# Exploring a minibinder against a TOBE domain protein

The target is a bacterial TOBE domain protein.

Target sequence: MKLSARNILAGKVTAVETGNVTTHVKIDIGGTVVTASITNEAAADLALKVGDEACAIIKASDVIVGKN

Starting binder sequence: SVLSEKEKREIYETLDRYMNLRELQVFVRIVRGLRRSARAAYDFVASIADNLKGPSKRLINFALGLNTLYEIFYGIEDIAEQLVAEKAAEANQ

This is the structural model for those sequences.
């Protein structure tokens, strides 16, 4: 089964901030930090901690292109 | 994944049987909108719960239900997009 078009941005976890429902995960993808908001259960299932290698995965259709 | 591998196969087979390329392209746009709306609803309710002192279990479970809905539409969108690509390739043969 072929997956839909996606951007896979490899990086390192720099922060894991747990709230009541969501965990905010910051991933440094080579000088830029992407913030993901996932459920606490999803974060626990991945056993995320600072320093882990992780990917930010974004559907191509969700990327907004801006120009200066 | 919220959808089992069996459920994914059955959805794939159903879409493949009942829709041509043009119908699938429309379907993808619809389910993409549903996924985005479910995500927005989840983000909103989860943000409320995250900012409360001691949110109720009912509020938390409602937010998690919205996330489940988002994940279901995400999976259906993936399957439909795969079928669009396959049918588009067949049309060019």

Every structure here, and every gain, loss or lack of change in binding, is computed rather than measured.

## 1. L52M

Problem: Binder Leu52 lies in a loop and hydrogen-bonds through its backbone to target Asn20. What does the mutation L52M do?

Solution: It is predicted to be harmless but no real help, so the starting design remains the baseline. Met52 makes the same backbone bond, which probably depends little on the side chain.

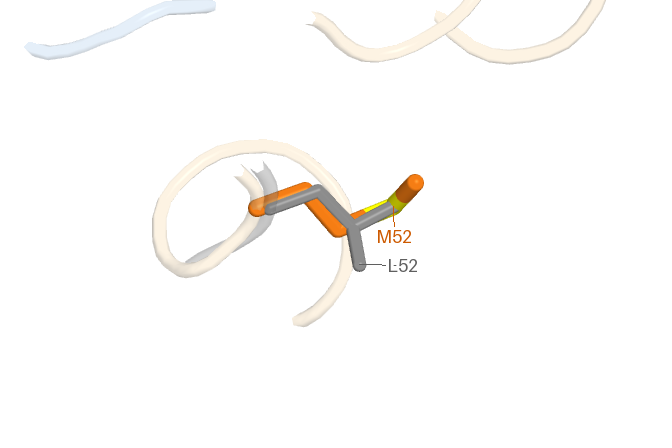
L52M, with the old side chain gray and the new one orange; target residues, blue in close-ups, are too distant to appear here. These views use one predicted model apiece and draw its polar contacts as dashes; the text goes by what most predictions agree on, which may be fewer bonds.

## 2. Y42I

Problem: Tyr42, on binder helix 2, rests against target Thr39. How does the smaller, branched side chain of Y42I compare?

Solution: Predicted affinity is lower, and Tyr42 stays. The variant cannot be placed reliably on the target. Isoleucine may lack the reach and broad face of an aromatic ring.

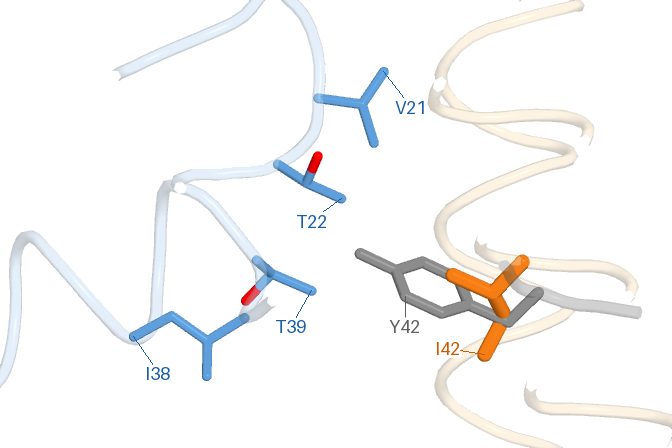
Y42I beside target Val21, Thr22, Ile38 and Thr39.

## 3. A46S

Problem: Ala46, also on binder helix 2, touches target Val21. What happens when A46S adds a hydroxyl?

Solution: The predicted effect is neutral, and the baseline stands. Ser46 still touches Val21, suggesting that another small residue fits. Contacts appear elsewhere, from binder Tyr12, Asp78 and Gln82 to target Met1, Leu3 and the Lys2 backbone respectively, without evident benefit.

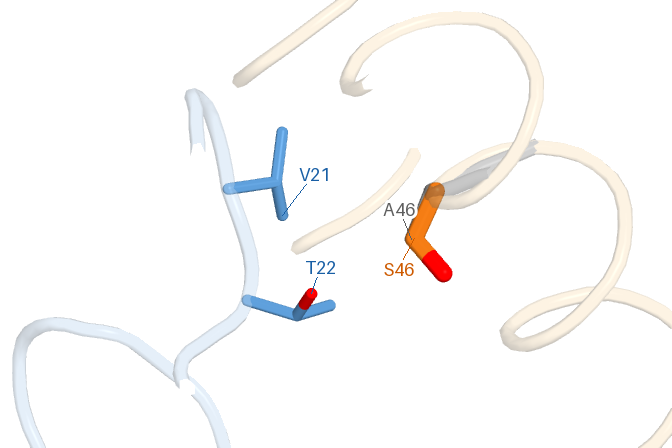
A46S beside target Val21 and Thr22.

## 4. D50H

Problem: Asp50, on binder helix 2, hydrogen-bonds to the backbone of target Asn20, Val21 and Thr22. It also bonds to and rests against the Thr22 side chain. How does D50H fare?

Solution: It is predicted to impair binding severely and is dropped. No dependable bound arrangement emerges. A compact carboxylate can accept hydrogen bonds from neighboring backbone NH groups, a pattern that a histidine ring probably cannot reproduce.

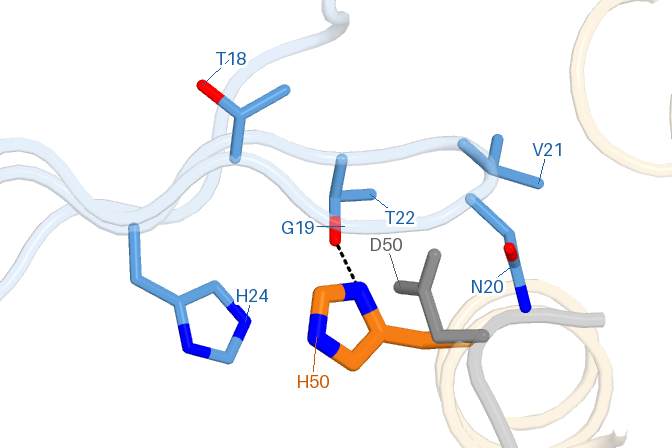
D50H with target Thr18 through Thr22 and His24.

## 5. Y42F

Problem: Binder Tyr42 contacts target Thr39. What follows when Y42F keeps the ring and removes its hydroxyl?

Solution: Predicted affinity is higher, and this variant becomes the baseline. Phe42 lies against target Val21 and Thr22 as well as Thr39. Binder Asp50 stops packing against Thr22 but retains its hydrogen bonds. A wholly nonpolar ring likely settles more easily among the methyl groups of this target patch.

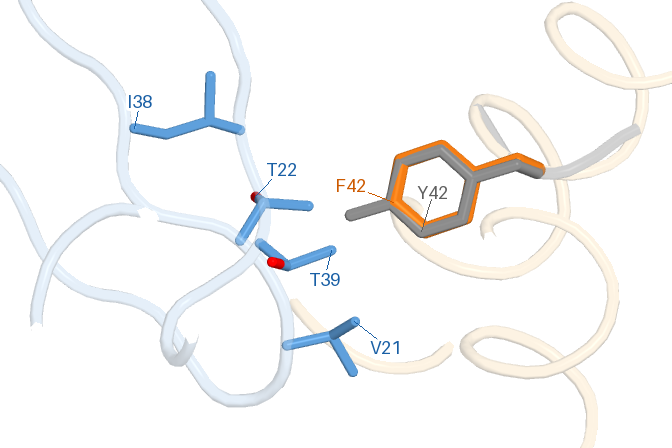
Y42F beside target Val21, Thr22, Ile38 and Thr39.

## 6. L52M with Phe42

Problem: The backbone of binder loop residue Leu52 still bonds to target Asn20. What does L52M do now that Phe42 is present?

Solution: This time the predicted effect is positive, and Met52 joins Phe42 in the baseline. The backbone bond is unchanged, so the contacts do not explain the gain. The comparison with variant 1 suggests that a mutation's value can depend on the rest of the sequence.

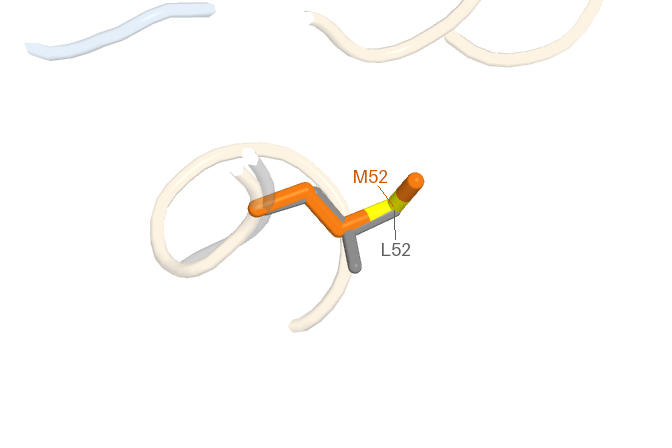
L52M, with no target residue near enough to draw.

## 7. V2A

Problem: Val2 sits in a loop at the binder's N-terminus and has no lasting contact with the target. Does trimming it with V2A matter?

Solution: Predicted affinity is essentially unchanged, and Val2 stays. Ala2 makes no consistent contact either, which probably accounts for the indifference.

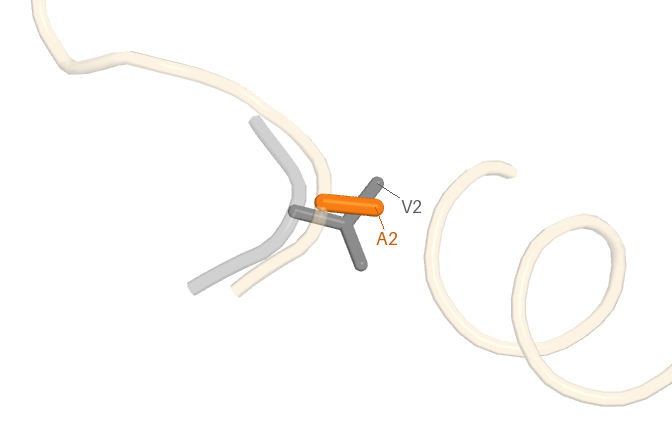
V2A, with no target residue within drawing range.

## 8. E81N

Problem: Glu81, on binder helix 3, touches and hydrogen-bonds to target Ser4 and forms a salt bridge with target Lys59. What is the effect of E81N?

Solution: The mutation is predicted to destabilize the complex and is not kept. Asn81 has no persistent partner on the target. Being neutral, it cannot form the salt bridge, and it may be too short to reach Ser4.

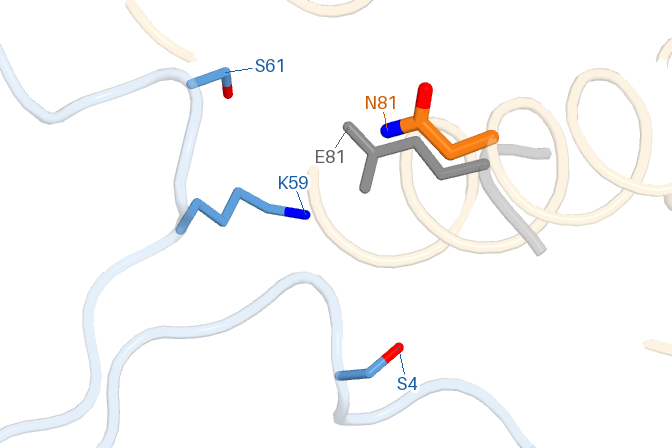
E81N with target Ser4, Lys59 and Ser61.

## 9. A46D

Problem: Binder Ala46 presents a methyl group to target Val21. How does the complex respond to a carboxylate there, in A46D?

Solution: The predicted effect is strongly negative, so Ala46 remains. Asp46 touches and hydrogen-bonds to target Thr22, but binder Asp50 loses its bonds to the backbone of Val21 and Thr22, and binder Phe42 leaves target Thr39. Since serine is tolerated in variant 3, the likely trouble is extra bulk or a negative charge close to Asp50.

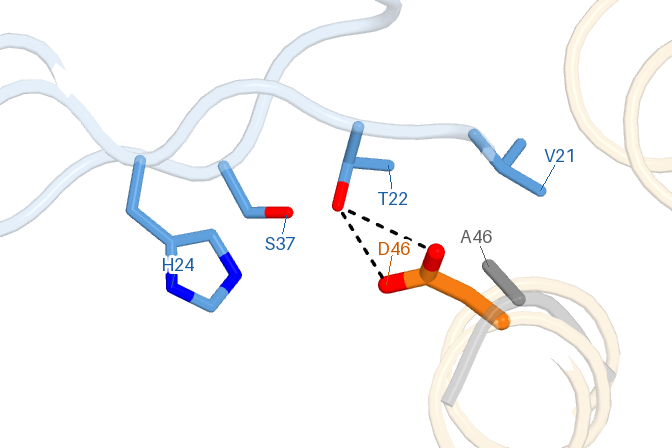
A46D with target Val21, Thr22, His24 and Ser37.

## 10. D50L

Problem: Binder Asp50 bonds to the target backbone from Asn20 to Thr22, and to the Thr22 hydroxyl. What does the similarly shaped but nonpolar side chain of D50L do?

Solution: Predicted affinity is much lower, and the baseline is unchanged. The variant finds no convincing position on the target. Leucine's side chain accepts no hydrogen bonds, so shape alone appears insufficient.

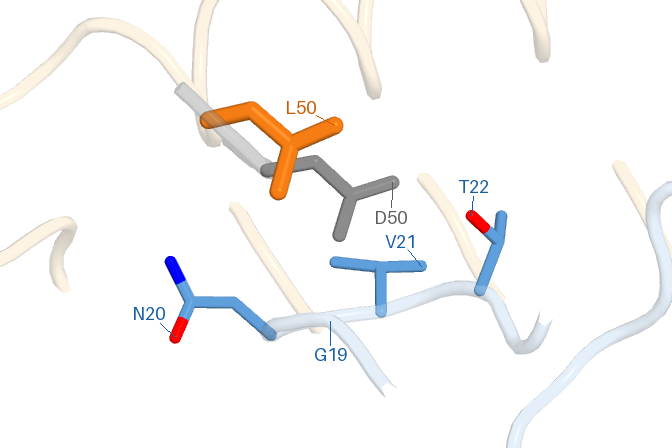
D50L laid onto the earlier design's pose, with target Gly19 through Thr22.

## 11. E77W

Problem: Glu77, on binder helix 3, lies against target Lys59 and pairs with its charge. Aromatic rings can also interact with lysine, so how does E77W compare?

Solution: It is predicted to be very harmful and is set aside. The modelled complex is too uncertain to show new contacts. Losing the charge and adding a bulky indole are both plausible causes.

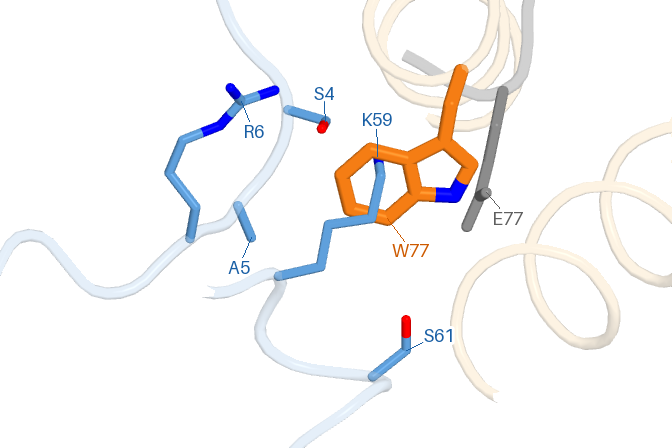
E77W laid onto the earlier design's pose, with target Ser4, Ala5, Arg6, Lys59 and Ser61.

## 12. E77Y

Problem: Binder Glu77 keeps its packing and salt bridge with target Lys59 in the baseline. What about E77Y, whose ring is smaller than tryptophan's and carries a hydroxyl?

Solution: This too is predicted to destabilize the complex greatly, and Glu77 stays. Tyr77 touches Lys59 without a salt bridge. Binder Arg32, Arg35 and Leu64 lose their packing against target Ser61, Lys59 and Thr39 respectively. Both aromatic variants suggest that a slender acid suits this position better than a ring.

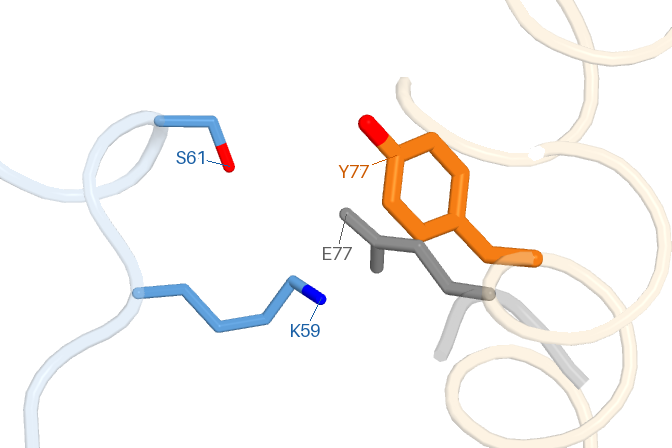
E77Y beside target Lys59 and Ser61.

## 13. Q82E

Problem: Gln82, on binder helix 3, leans on target Lys2. What comes of placing a negative charge there with Q82E?

Solution: The predicted effect is neutral, and Gln82 is retained. Glu82 makes no regular contact with the target. Lys2, near the chain's end, may be too mobile or exposed to hold a salt bridge.

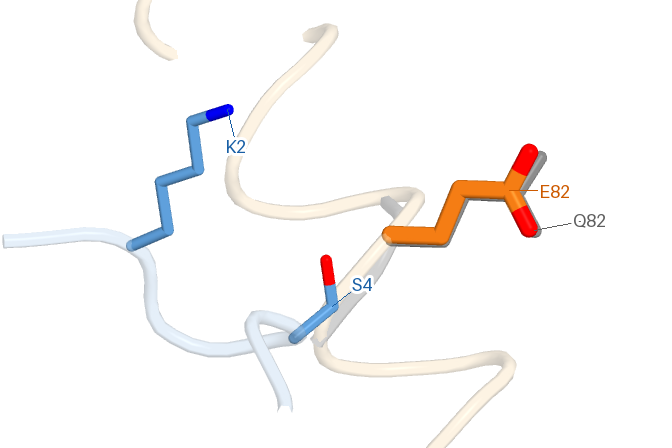
Q82E beside target Lys2 and Ser4.

## 14. A63L

Problem: Ala63, on binder helix 3, only grazes target Val21. How does the longer hydrophobic side chain of A63L fare?

Solution: It is predicted to impair binding and is not carried forward. Leu63 does reach Val21, and binder Asp50 gains a backbone hydrogen bond to target Asn20. However, binder Ala46 and Ile60 lose Val21, and binder Leu64 loses target Thr39. The added bulk seems to displace existing packing.

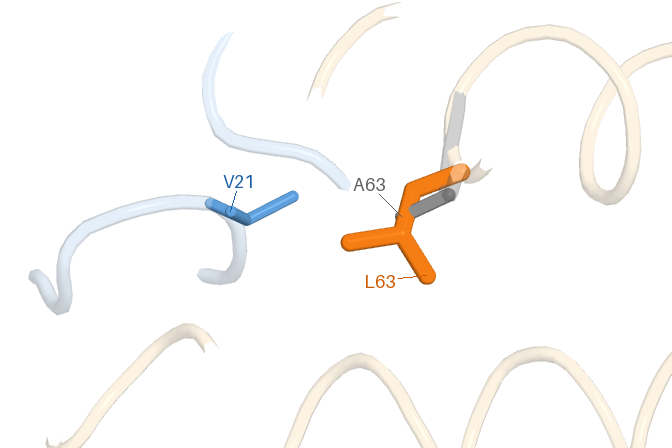
A63L beside target Val21.

## 15. D50T

Problem: Binder Asp50 hydrogen-bonds along target Asn20, Val21 and Thr22. What happens with D50T, which offers a small polar side chain?

Solution: The mutation is predicted to be highly harmful, so Asp50 stays. No trustworthy binding geometry results. Taken with histidine and leucine, threonine suggests that this site needs the carboxylate's charge and shape, beyond simple polarity.

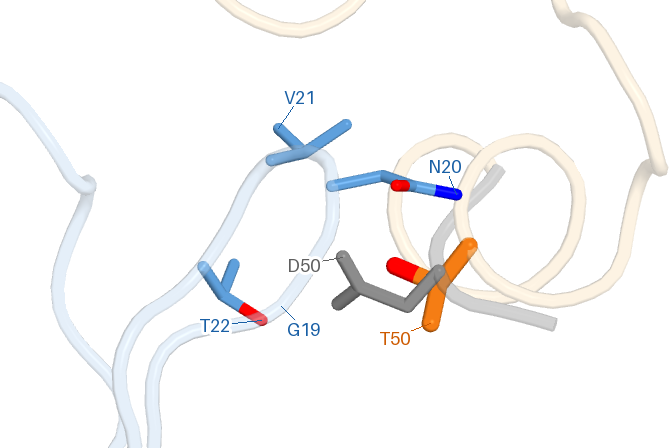
D50T with target Gly19 through Thr22.

## 16. A49H

Problem: Ala49, on binder helix 2, uses its backbone to hydrogen-bond with target Asn20. Does changing the side chain with A49H matter?

Solution: Predicted affinity is far lower, and Ala49 is kept. The variant's placement is uncertain, so contacts cannot show why. One possibility is that the ring prevents the close approach that the backbone bond requires.

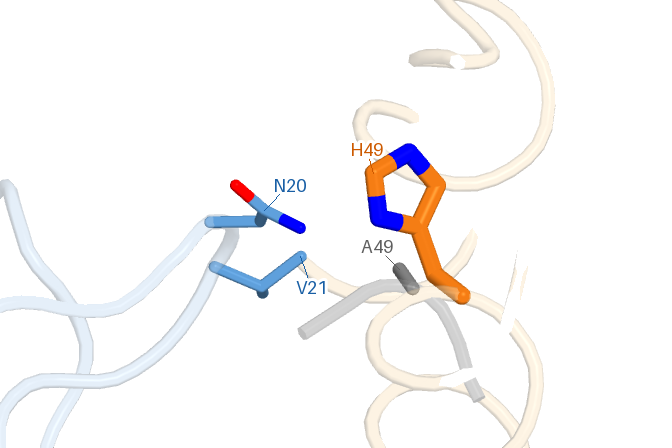
A49H beside target Asn20 and Val21.

## 17. R35M

Problem: Arg35, on binder helix 2, lies against target Lys59, a like charge, and forms a salt bridge with target Asp62. What is the net result of removing its charge with R35M?

Solution: The predicted effect is negative, and the baseline holds. Met35 still touches Lys59 but cannot pair with Asp62. Binder Glu77 also loses its packing against Lys59, and binder Glu81 its salt bridge. These losses apparently outweigh any relief from repulsion.

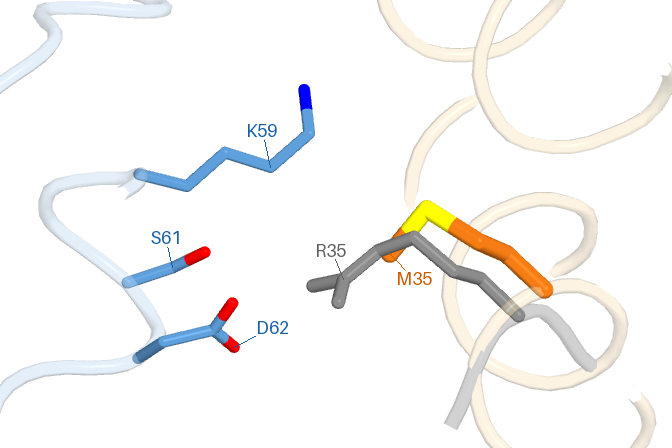
R35M with target Lys59, Ser61 and Asp62.

## 18. S37A

Problem: The binder's own Ser37, on helix 2, has no sustained contact with the target. What does S37A do?

Solution: It is predicted to improve binding and enters the baseline. Ala37 has no sustained contact either, so the interface offers no direct explanation. Alanine favors helices more than serine does and may steady this one, which carries much of the binding surface.

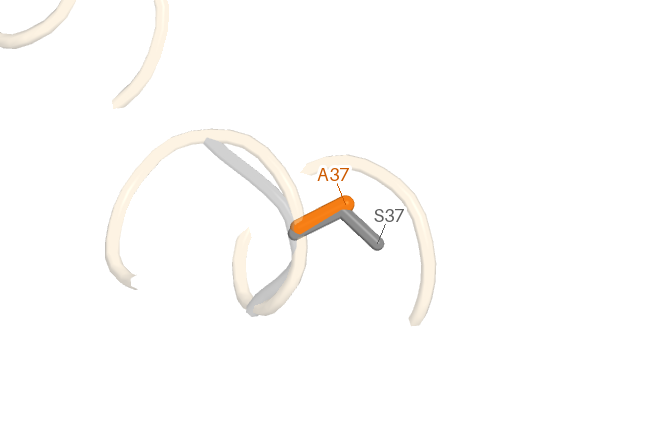
S37A, with no target residue close enough to show.

## The final design and what the target wants

The best design is variant 18, which combines Y42F, L52M and S37A. Its predicted affinity is much higher than that of the starting design, and its interface is modelled with confidence.

Final binder sequence: SVLSEKEKREIYETLDRYMNLRELQVFVRIVRGLRRAARAAFDFVASIADNMKGPSKRLINFALGLNTLYEIFYGIEDIAEQLVAEKAAEANQ

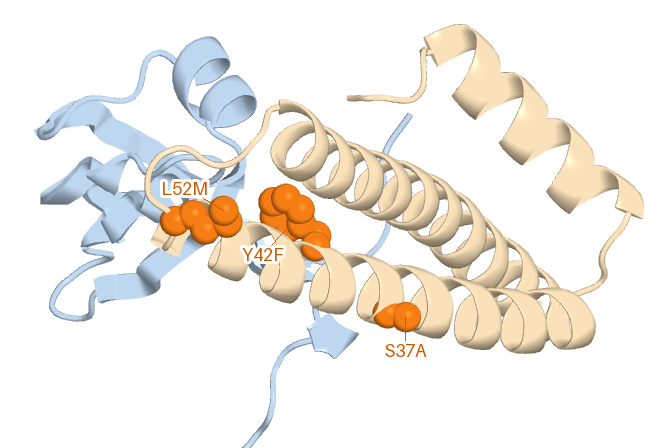
The final complex, with the target pale blue, the binder pale orange and the side chains that differ from the start as orange spheres.

Around target Asn20, Val21 and Thr22, the predictions favor aspartate at binder position 50 to engage the backbone, and phenylalanine at 42 to span target Val21, Thr22 and Thr39. They favor small residues at binder positions 46, 49 and 63, probably to allow a close fit. Binder Pro55, Ile60, Leu64 and Asn67 complete this patch, though no variant tests them.

Around target Lys59, the predictions favor glutamate at binder positions 77 and 81, and arginine at 35 to pair with target Asp62. In the final model, Glu77 touches Lys59 without a salt bridge, so its shape may matter alongside its charge. Other contacts are modelled but untested: binder Asp78 pairs with target Arg6 and Lys59, while binder Arg32, Arg36 and Arg39 engage target Ser61, Asp62 and the Ser37 backbone respectively.

The predictions also favor methionine at binder position 52, once Phe42 is present, and alanine at 37. They argue against replacing binder Asp50, adding an acid beside it at 46, crowding the small positions, putting a large ring at 77, or removing the charges at 35 and 81.